Substitutions in a nanobody directed at barstar

The target is barstar (barnase inhibitor) from Lachnospiraceae, possibly one domain of it.

Target sequence: MKNVLLSADGDIKVYSVPDIVEKNLEKIADEFSFEGGLFDVEDFIDWLNKYKYPYKKSVYIETIGCVGDVDELPDQYKNCKWYNF

Starting nanobody, numbered sequentially along the chain: DVQLVESGGGLVQAGGSLRVSCAASGRTSRVKGMGWFRQAPGKEREFVAAINLIFGSTYYADSVKGRFTISRDSAKNTVYLQMNSLKPEDTAVYYCAATRLHVNRGVLEEDDYSYWGQGTQVTVSS

The predicted pose of the binder on its target:
């Protein structure tokens, strides 16, 4: 399990996801979002947990809000992958 | 989809300079980062430099720090790599890459980039 940052033009949320999801974060998030429509970070996580990785669930950690630069992220998250929907 | 076209590769003498460019077209509005990778014959493709297109932060491989500069022209969706003090070891095919991830120190592997150009050859003669 590894931490990733997820946002949808709003607050940045931290999730613990399976290592394979973190490694392939762009491709997996693109797969979910490519069909279009309105969705949020929670919709993506529900999709992962129900359809992709039901036996190794992704878990909400915290919300860290918005930042004006990557250097404004808390130190523990500065090297985490970050996808914005 | 996003299409990437590199240009500006060529032959240059050691100690010289060269600038390569990458033009992005198509669905670029959600592209958050662009970067450069290179592959020498018989070697794995390696990270060179990347830029966060939203915040402007830049990242470099240790082997090119102080010699190479990545920059952008956001009005034309073009990214540049200025290569100074070139060495024969810099000889490679240089690939432009793009990602929808925010570029930071955790987004420096080729698996983090979904869109790739065909590459441009840079040859540094001794």
């Amino acid at each position: 399990m590894k931490n990733v940052l997820l946002s949808a033009d709003g607050d940045i949320k931290v999730y613990s996801v399976p290592d394979i999801v973190e490694k392939n974060l762009e491709k997996i998030a693109d797969e979910f979002s490519f069909e279009g429509g309105l969705f949020d970070v929670e919709d993506f996580i529900d999709w992962l947990n129900k359809y992709k990785y039901p036996y190794k669930k992704s878990v909400y950690i915290e919300t860290i809000g918005c930042v004006g630069d990557v250097d404004e992220l808390p130190d523990q998250y500065k090297n985490c992958k970050w996808y914005n929907f | 989809d996003v299409q990437l076209v590199e240009s500006g590769g060529g032959l240059v003498q050691a100690g010289g300079s060269l600038r390569v460019s990458c033009a992005a077209s198509g669905r670029t509005s959600r592209v958050k980062g662009m970067g450069w990778f290179r592959q020498a014959p018989g070697k794995e493709r390696e990270f060179v430099a990347a830029i966060n297109l939203i915040f402007g932060s830049t990242y470099y491989a240790d082997s090119v720090k102080g010699r190479f500069t990545i920059s952008r022209d956001s009005a034309k969706n073009t990214v540049y790599l200025q290569m100074n003090s070139l060495k024969p070891e810099d000889t490679a095919v240089y690939y432009c890459a793009a990602t929808r991830l925010h570029v930071n120190r955790g987004v420096l592997e080729e698996d983090d980039y979904s869109y790739w150009g065909q590459g441009t050859q840079v040859t540094v003669s001794s």

All structures and binding outcomes come from computational prediction, not measurement.

The first variant carries N52D in CDR2 and L101H in CDR3. Binder N52 only grazes target V70, whereas L101 packs against target L25, E26 and Y83. Following these substitutions, the binder is predicted to bind more weakly, and the starting design remains the incumbent, the best design so far. No reliable pose emerges. A polar histidine may suit the largely hydrophobic L25/Y83 patch poorly.

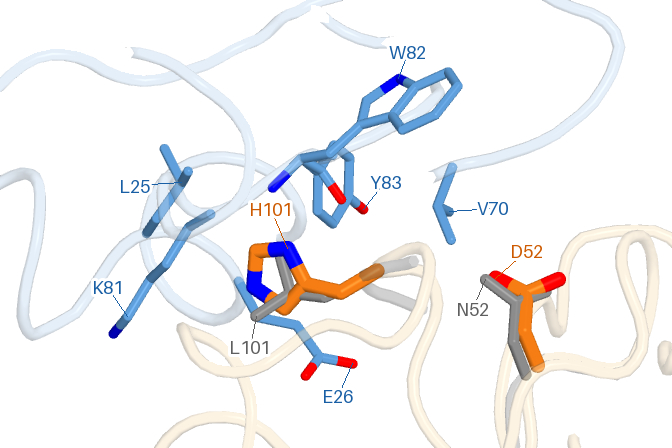
L101H and N52D near target L25, E26, V70 and Y83, with old side chains gray, new ones orange and target residues blue. Each close-up shows one of several predicted models, with close polar atoms joined by dashes; the discussion ignores those that don't recur across predictions.

R30T and A98G alter the binder's CDR1 arginine, which hydrogen-bonds to the backbone of target N84, and a CDR3 alanine that brushes target E26. The pair has essentially no predicted effect and is not kept. Neither new residue holds a steady contact, suggesting that the N84 bond contributes little.

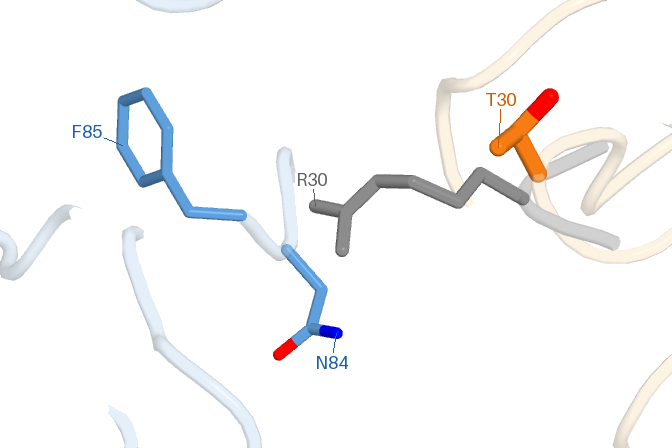
R30T beside target N84 and F85.

N52L is combined with D112H, which replaces a CDR3 aspartate salt-bridged to target K81. With both, the complex is expected to be less stable, and the incumbent stands. The binder cannot be placed with confidence. Losing the negative charge opposite the lysine is a plausible cause, although N52L may contribute.

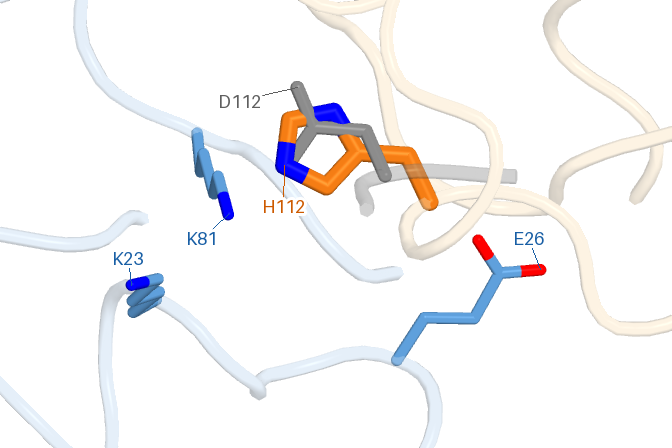
D112H with target K23, E26 and K81.

N52Y and L101F put aromatic rings at the binder's marginal contact with target V70 and its packing site on target L25, E26 and Y83. Put simply, the variant is predicted to stick less tightly, and it is dropped. Its pose is uncertain; either ring may be too bulky.

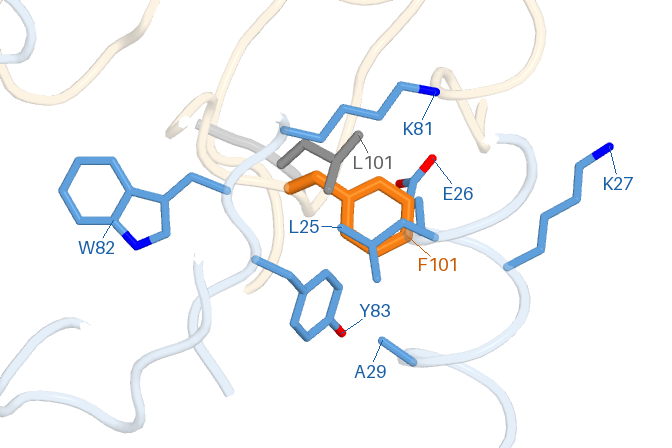
L101F, laid onto the earlier design's pose, near target L25, E26 and Y83.

L101M changes the same leucine, while N104D replaces a CDR3 asparagine that hydrogen-bonds to the backbone of target K78 and C80. Following this pair, computed binding is weaker, so neither is retained. No dependable pose is found. Aspartate cannot donate hydrogen bonds to backbone carbonyls as asparagine can, and flexible methionine may pack less snugly than leucine.

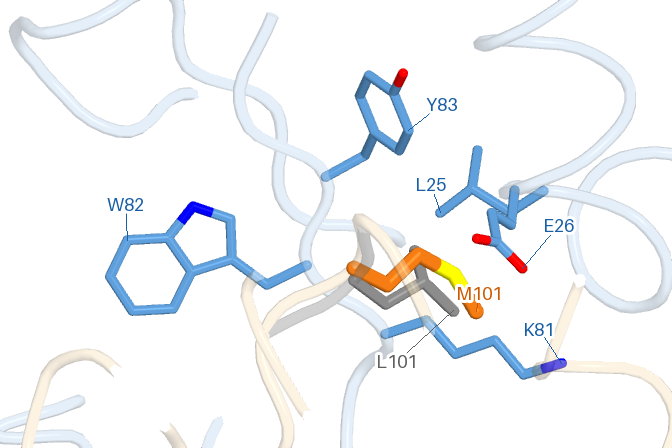
L101M, laid onto the earlier design's pose, near target L25, E26 and Y83.

S114N and Y115W enlarge adjacent CDR3 residues. Binder S114 hydrogen-bonds to target E26 through both backbone and side chain, and Y115 lightly touches target E26 and D30. The predicted effect is unfavorable, leaving the incumbent unchanged. The arrangement of the complex is unresolved, but larger side chains could crowd the helix bearing E26.

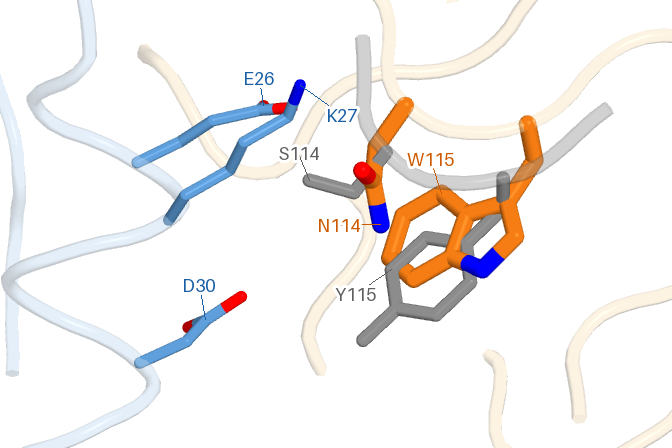
S114N and Y115W facing target E26, K27 and D30.

S57N replaces a CDR2 serine hydrogen-bonded to target D69, and N104T replaces the asparagine bonded to the target's K78 and C80 backbone. With these substitutions the complex is expected to be more stable, and the variant becomes the incumbent. Binder N57 now hydrogen-bonds to target D71, and T104 keeps the C80 bond. Both also pack on target V70. Covering this hydrophobic side chain may explain the gain, which cannot be assigned to either substitution alone.

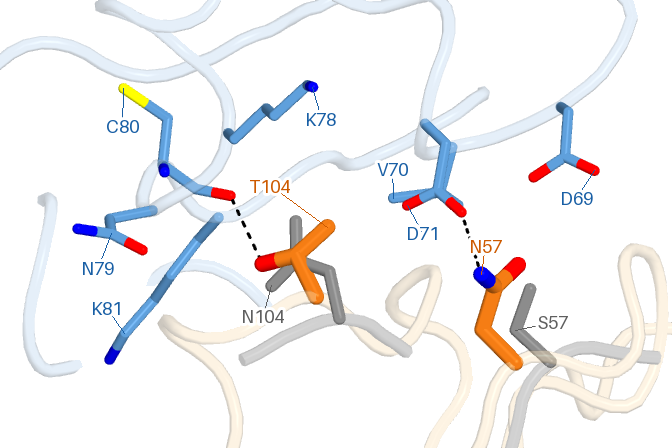
N104T and S57N around target D69, V70, D71 and C80.

The next variant carries F55K and R100V. Binder F55, in CDR2, packs on target G68, D69, V70 and W82. Binder R100, in CDR3, lies against target E26 and D30, bonding to the former through its backbone and forming a salt bridge with the latter. The variant is predicted to stick far less tightly and is discarded. It has no credible pose. Lysine probably substitutes poorly for a ring packed on V70 and W82, and valine offers D30 no polar partner.

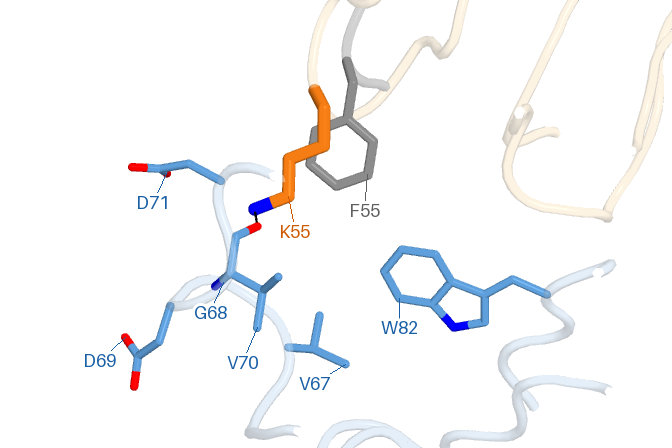
F55K near target G68, D69, V70 and W82.

Y59V shortens a CDR2 residue that just reaches target V70, and L101I reshapes the leucine on target L25, E26 and Y83. Following these changes, predicted binding is much weaker, and the incumbent holds. The pose is indeterminate. Isoleucine is as hydrophobic as leucine but branches closer to the backbone, so shape may matter here, unless the loss of Y59 is responsible.

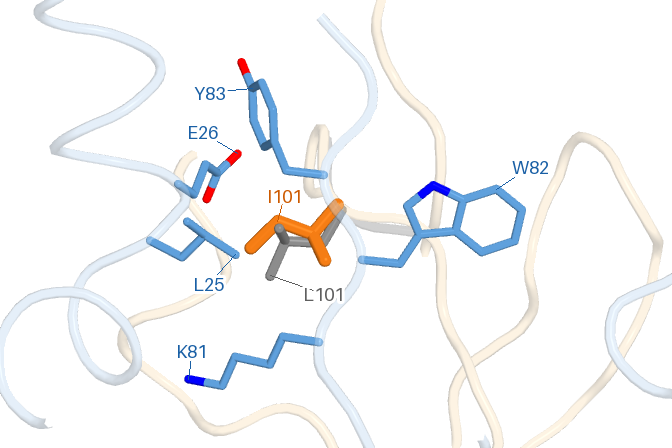
L101I near target L25, E26 and Y83.

L101F returns at that packing site with S114A, which removes the binder hydroxyl bonded to target E26. The computed effect is strongly unfavorable, and the pair is set aside. No pose is well supported. The phenyl ring may fit poorly where leucine sat, but its effect is not separable from that of S114A.

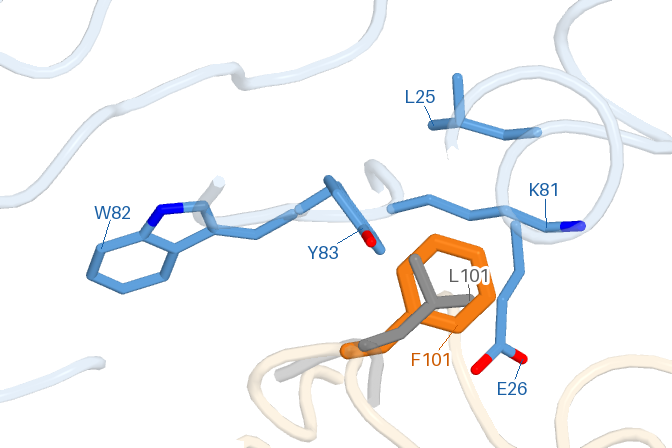
L101F near target L25, E26, W82 and Y83.

N52F and D112L place hydrophobic residues at the binder's slight contact with target V70 and its salt bridge with target K81. The resulting complex is expected to be far less stable, so the incumbent stays. Its geometry is uncertain. Leucine can neither balance the lysine's charge nor hydrogen-bond to it, which may account for part of the loss.

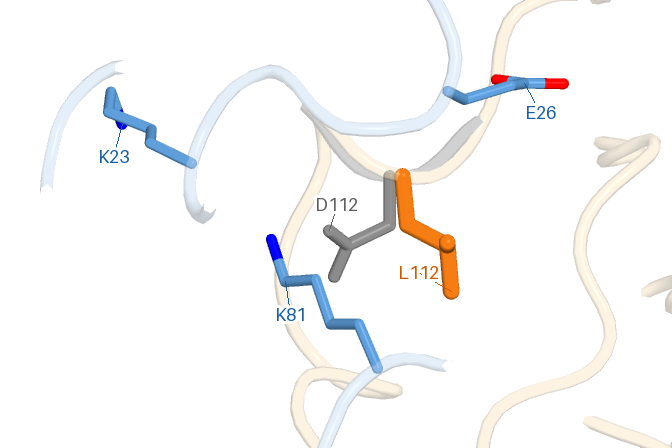
D112L, laid onto the earlier design's pose, with target K23, E26 and K81.

L101V shortens the binder leucine resting on target L25, E26 and Y83, and D112N neutralizes the partner of target K81. In short, this binder is predicted to stick much less tightly and is not carried forward. It lacks a reliable pose. Both substitutions look conservative, yet valine may leave a gap and the amide cannot form a salt bridge.

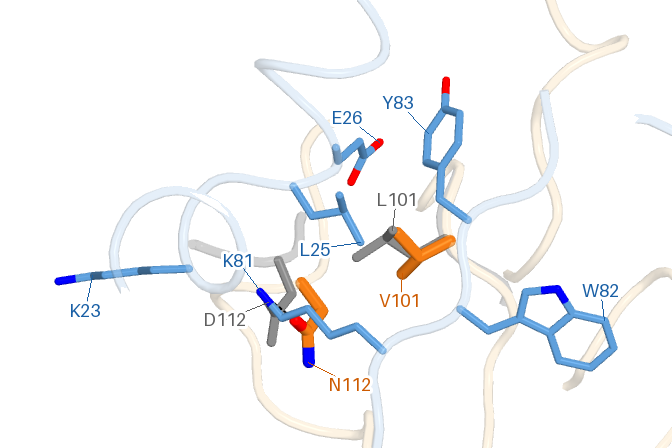
L101V and D112N near target L25, E26, K81 and Y83.

N57G removes the binder side chain contacting target V70 and D71. It comes with H102T, at a CDR3 residue that packs on target W82 and pairs with it backbone to backbone. Following both, modelled binding is far weaker, and the incumbent is retained. The binder finds no convincing placement. Threonine could keep the backbone bond in principle, so lost side-chain contacts at either position seem the likelier cause.

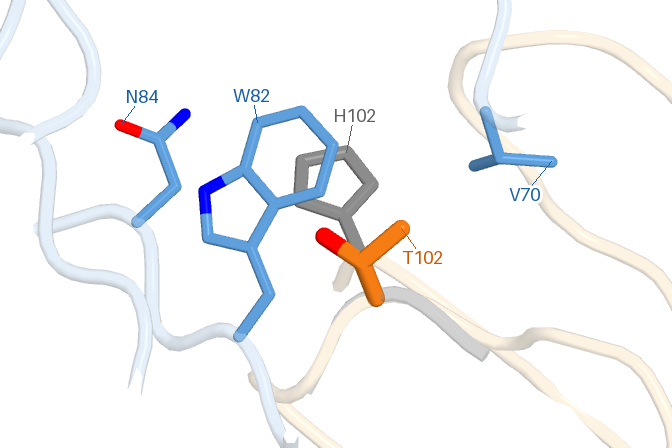
H102T near target V70, W82 and N84.

N52L and L101F are now combined, again altering the binder's contacts with target V70 and the L25/Y83 patch. The prediction is strongly unfavorable, and neither is adopted. The pose again remains unsettled. L101F has now fared poorly with different partners, which suggests a misfit without isolating it.

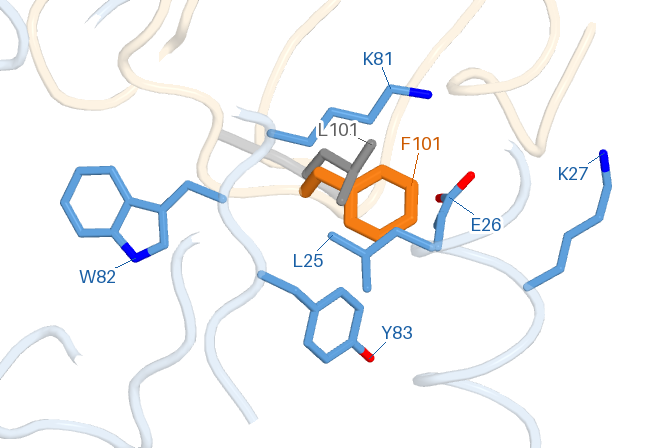
L101F, laid onto the earlier design's pose, near target L25, E26 and Y83.

V107T and D111E both lie in CDR3, where V107 packs on target K81 and D111 forms a salt bridge with target K23. With this pair the complex is expected to be much more stable, making it the new incumbent. Binder E111 keeps the salt bridge and also packs on K23. T107 makes no steady contact, while binder D112 gains packing on K81. Glutamate's extra methylene may let it lie along the lysine, though V107T could also help by settling the loop.

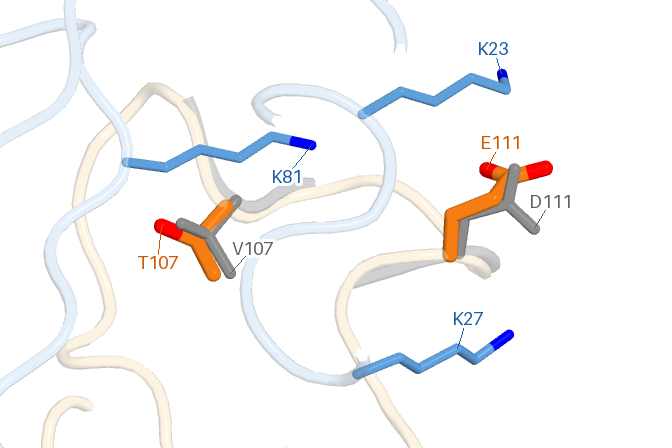
D111E and V107T with target K23, K27 and K81.

T104N and E111S come next. In the incumbent, T104 packs on target V70 and W82 and bonds to the C80 backbone, while E111 packs on and pairs with target K23. The variant is predicted to stick less tightly and is not kept. N104 bonds to the target's K78 and C80 backbone and packs on N79, and S111 bonds only to the K23 backbone. Elsewhere, binder T107 gains packing on K81, but N57 loses D71 and R105 loses N79. The new contacts apparently fail to replace the salt bridge and hydrophobic packing.

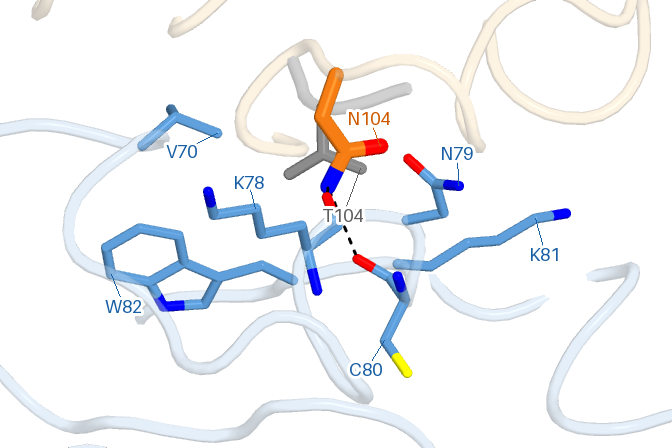
T104N near target V70, K78, N79, C80 and W82.

N52D is paired with Y115V, altering binder residues that only skim target V70 and E26, respectively. Following these substitutions, predicted binding is stronger, and both enter the incumbent. D52 still only skims V70, V115 has no steady contact, and binder T104 loses its packing on W82. The contacts do not explain the gain. Because N52D is tolerated here, L101H becomes the likelier culprit in the first variant, although the backgrounds differ.

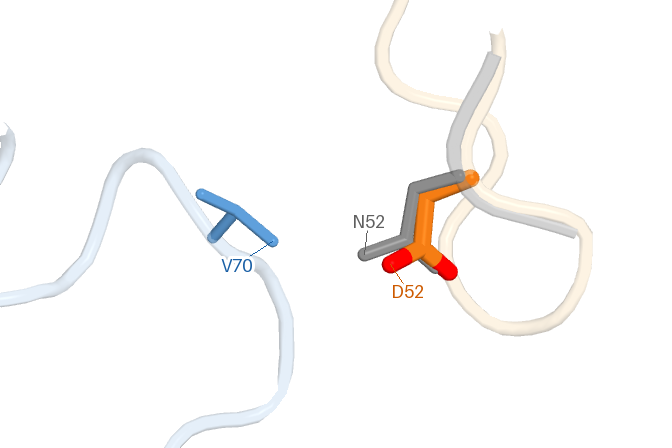
N52D beside target V70.

R100H and S114G alter binder residues whose backbones both hydrogen-bond to target E26. R100 also forms a salt bridge with target D30, and the S114 hydroxyl bonds to E26. The computed effect is favorable, and the variant becomes the incumbent. Both backbone bonds survive, and H100 packs on E26 and D30 while hydrogen-bonding to D30. A compact polar ring may suit this helix face, and glycine may allow a closer approach. Neither the salt bridge nor the hydroxyl appears essential, so the earlier S114A loss probably owes more to L101F.

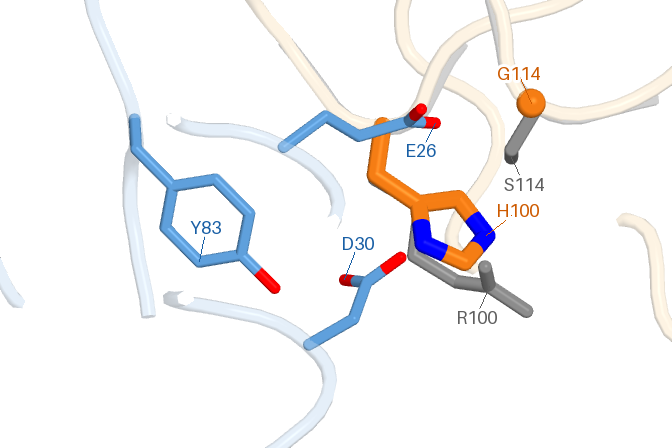
R100H and S114G against target E26, D30 and Y83.

F55W enlarges the binder ring on target G68, D69, V70 and W82, and D112S replaces the aspartate that packs on and pairs with target K81. The complex is expected to be less stable with these changes, and the incumbent stands. W55 touches the same residues as F55, S112 hydrogen-bonds to K81, and binder T107 gains packing on that lysine. The lost salt bridge is the more evident cause, though the larger ring may also fit less well.

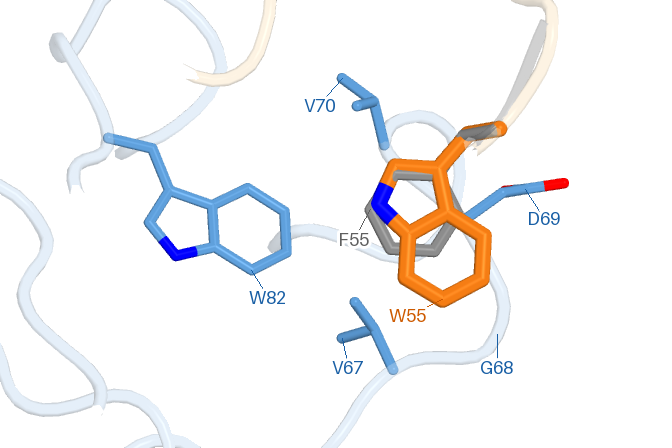
F55W against target G68, D69, V70 and W82.

The best design overall carries N52D, S57N, R100H, N104T, V107T, D111E, S114G and Y115V. It has a confidently modelled interface and is predicted to bind far more strongly than the starting nanobody.

Final sequence: DVQLVESGGGLVQAGGSLRVSCAASGRTSRVKGMGWFRQAPGKEREFVAAIDLIFGNTYYADSVKGRFTISRDSAKNTVYLQMNSLKPEDTAVYYCAATHLHVTRGTLEEEDYGVWGQGTQVTVSS

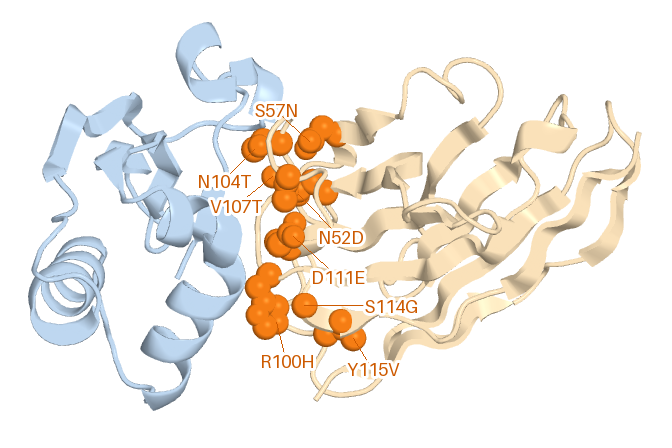
The whole final complex, with the target pale blue, the binder pale orange and side chains that differ from the start as orange spheres.

The predictions favor a binder whose CDR3 spans the target's K23–D30 helical region and W82 strand. Leucine at binder 101 suits the L25/Y83 patch, and H102 supplies ring packing and backbone pairing with W82. Target E26 takes hydrogen bonds from binder T99 and the backbones of positions 100 and 114. Histidine at 100, facing target D30, and glycine at 114 are favored together.

Around target V70, the preferred binder residues are phenylalanine at 55 and asparagine at 57. Threonine at 104 bonds to the target's C80 backbone, and binder R105 and G106 continue with backbone bonds to K78 and N79. The target's lysines call for acidic partners: glutamate at binder 111 for K23, and aspartate at 112, joined by E109, for K81.

The predictions argue against replacing binder L101, even with similar hydrophobic residues, or F55, against removing the charge at 111 or 112, and against bulky side chains at 52 or 114. Because every variant changes a pair of residues, these preferences are inferred from patterns across variants.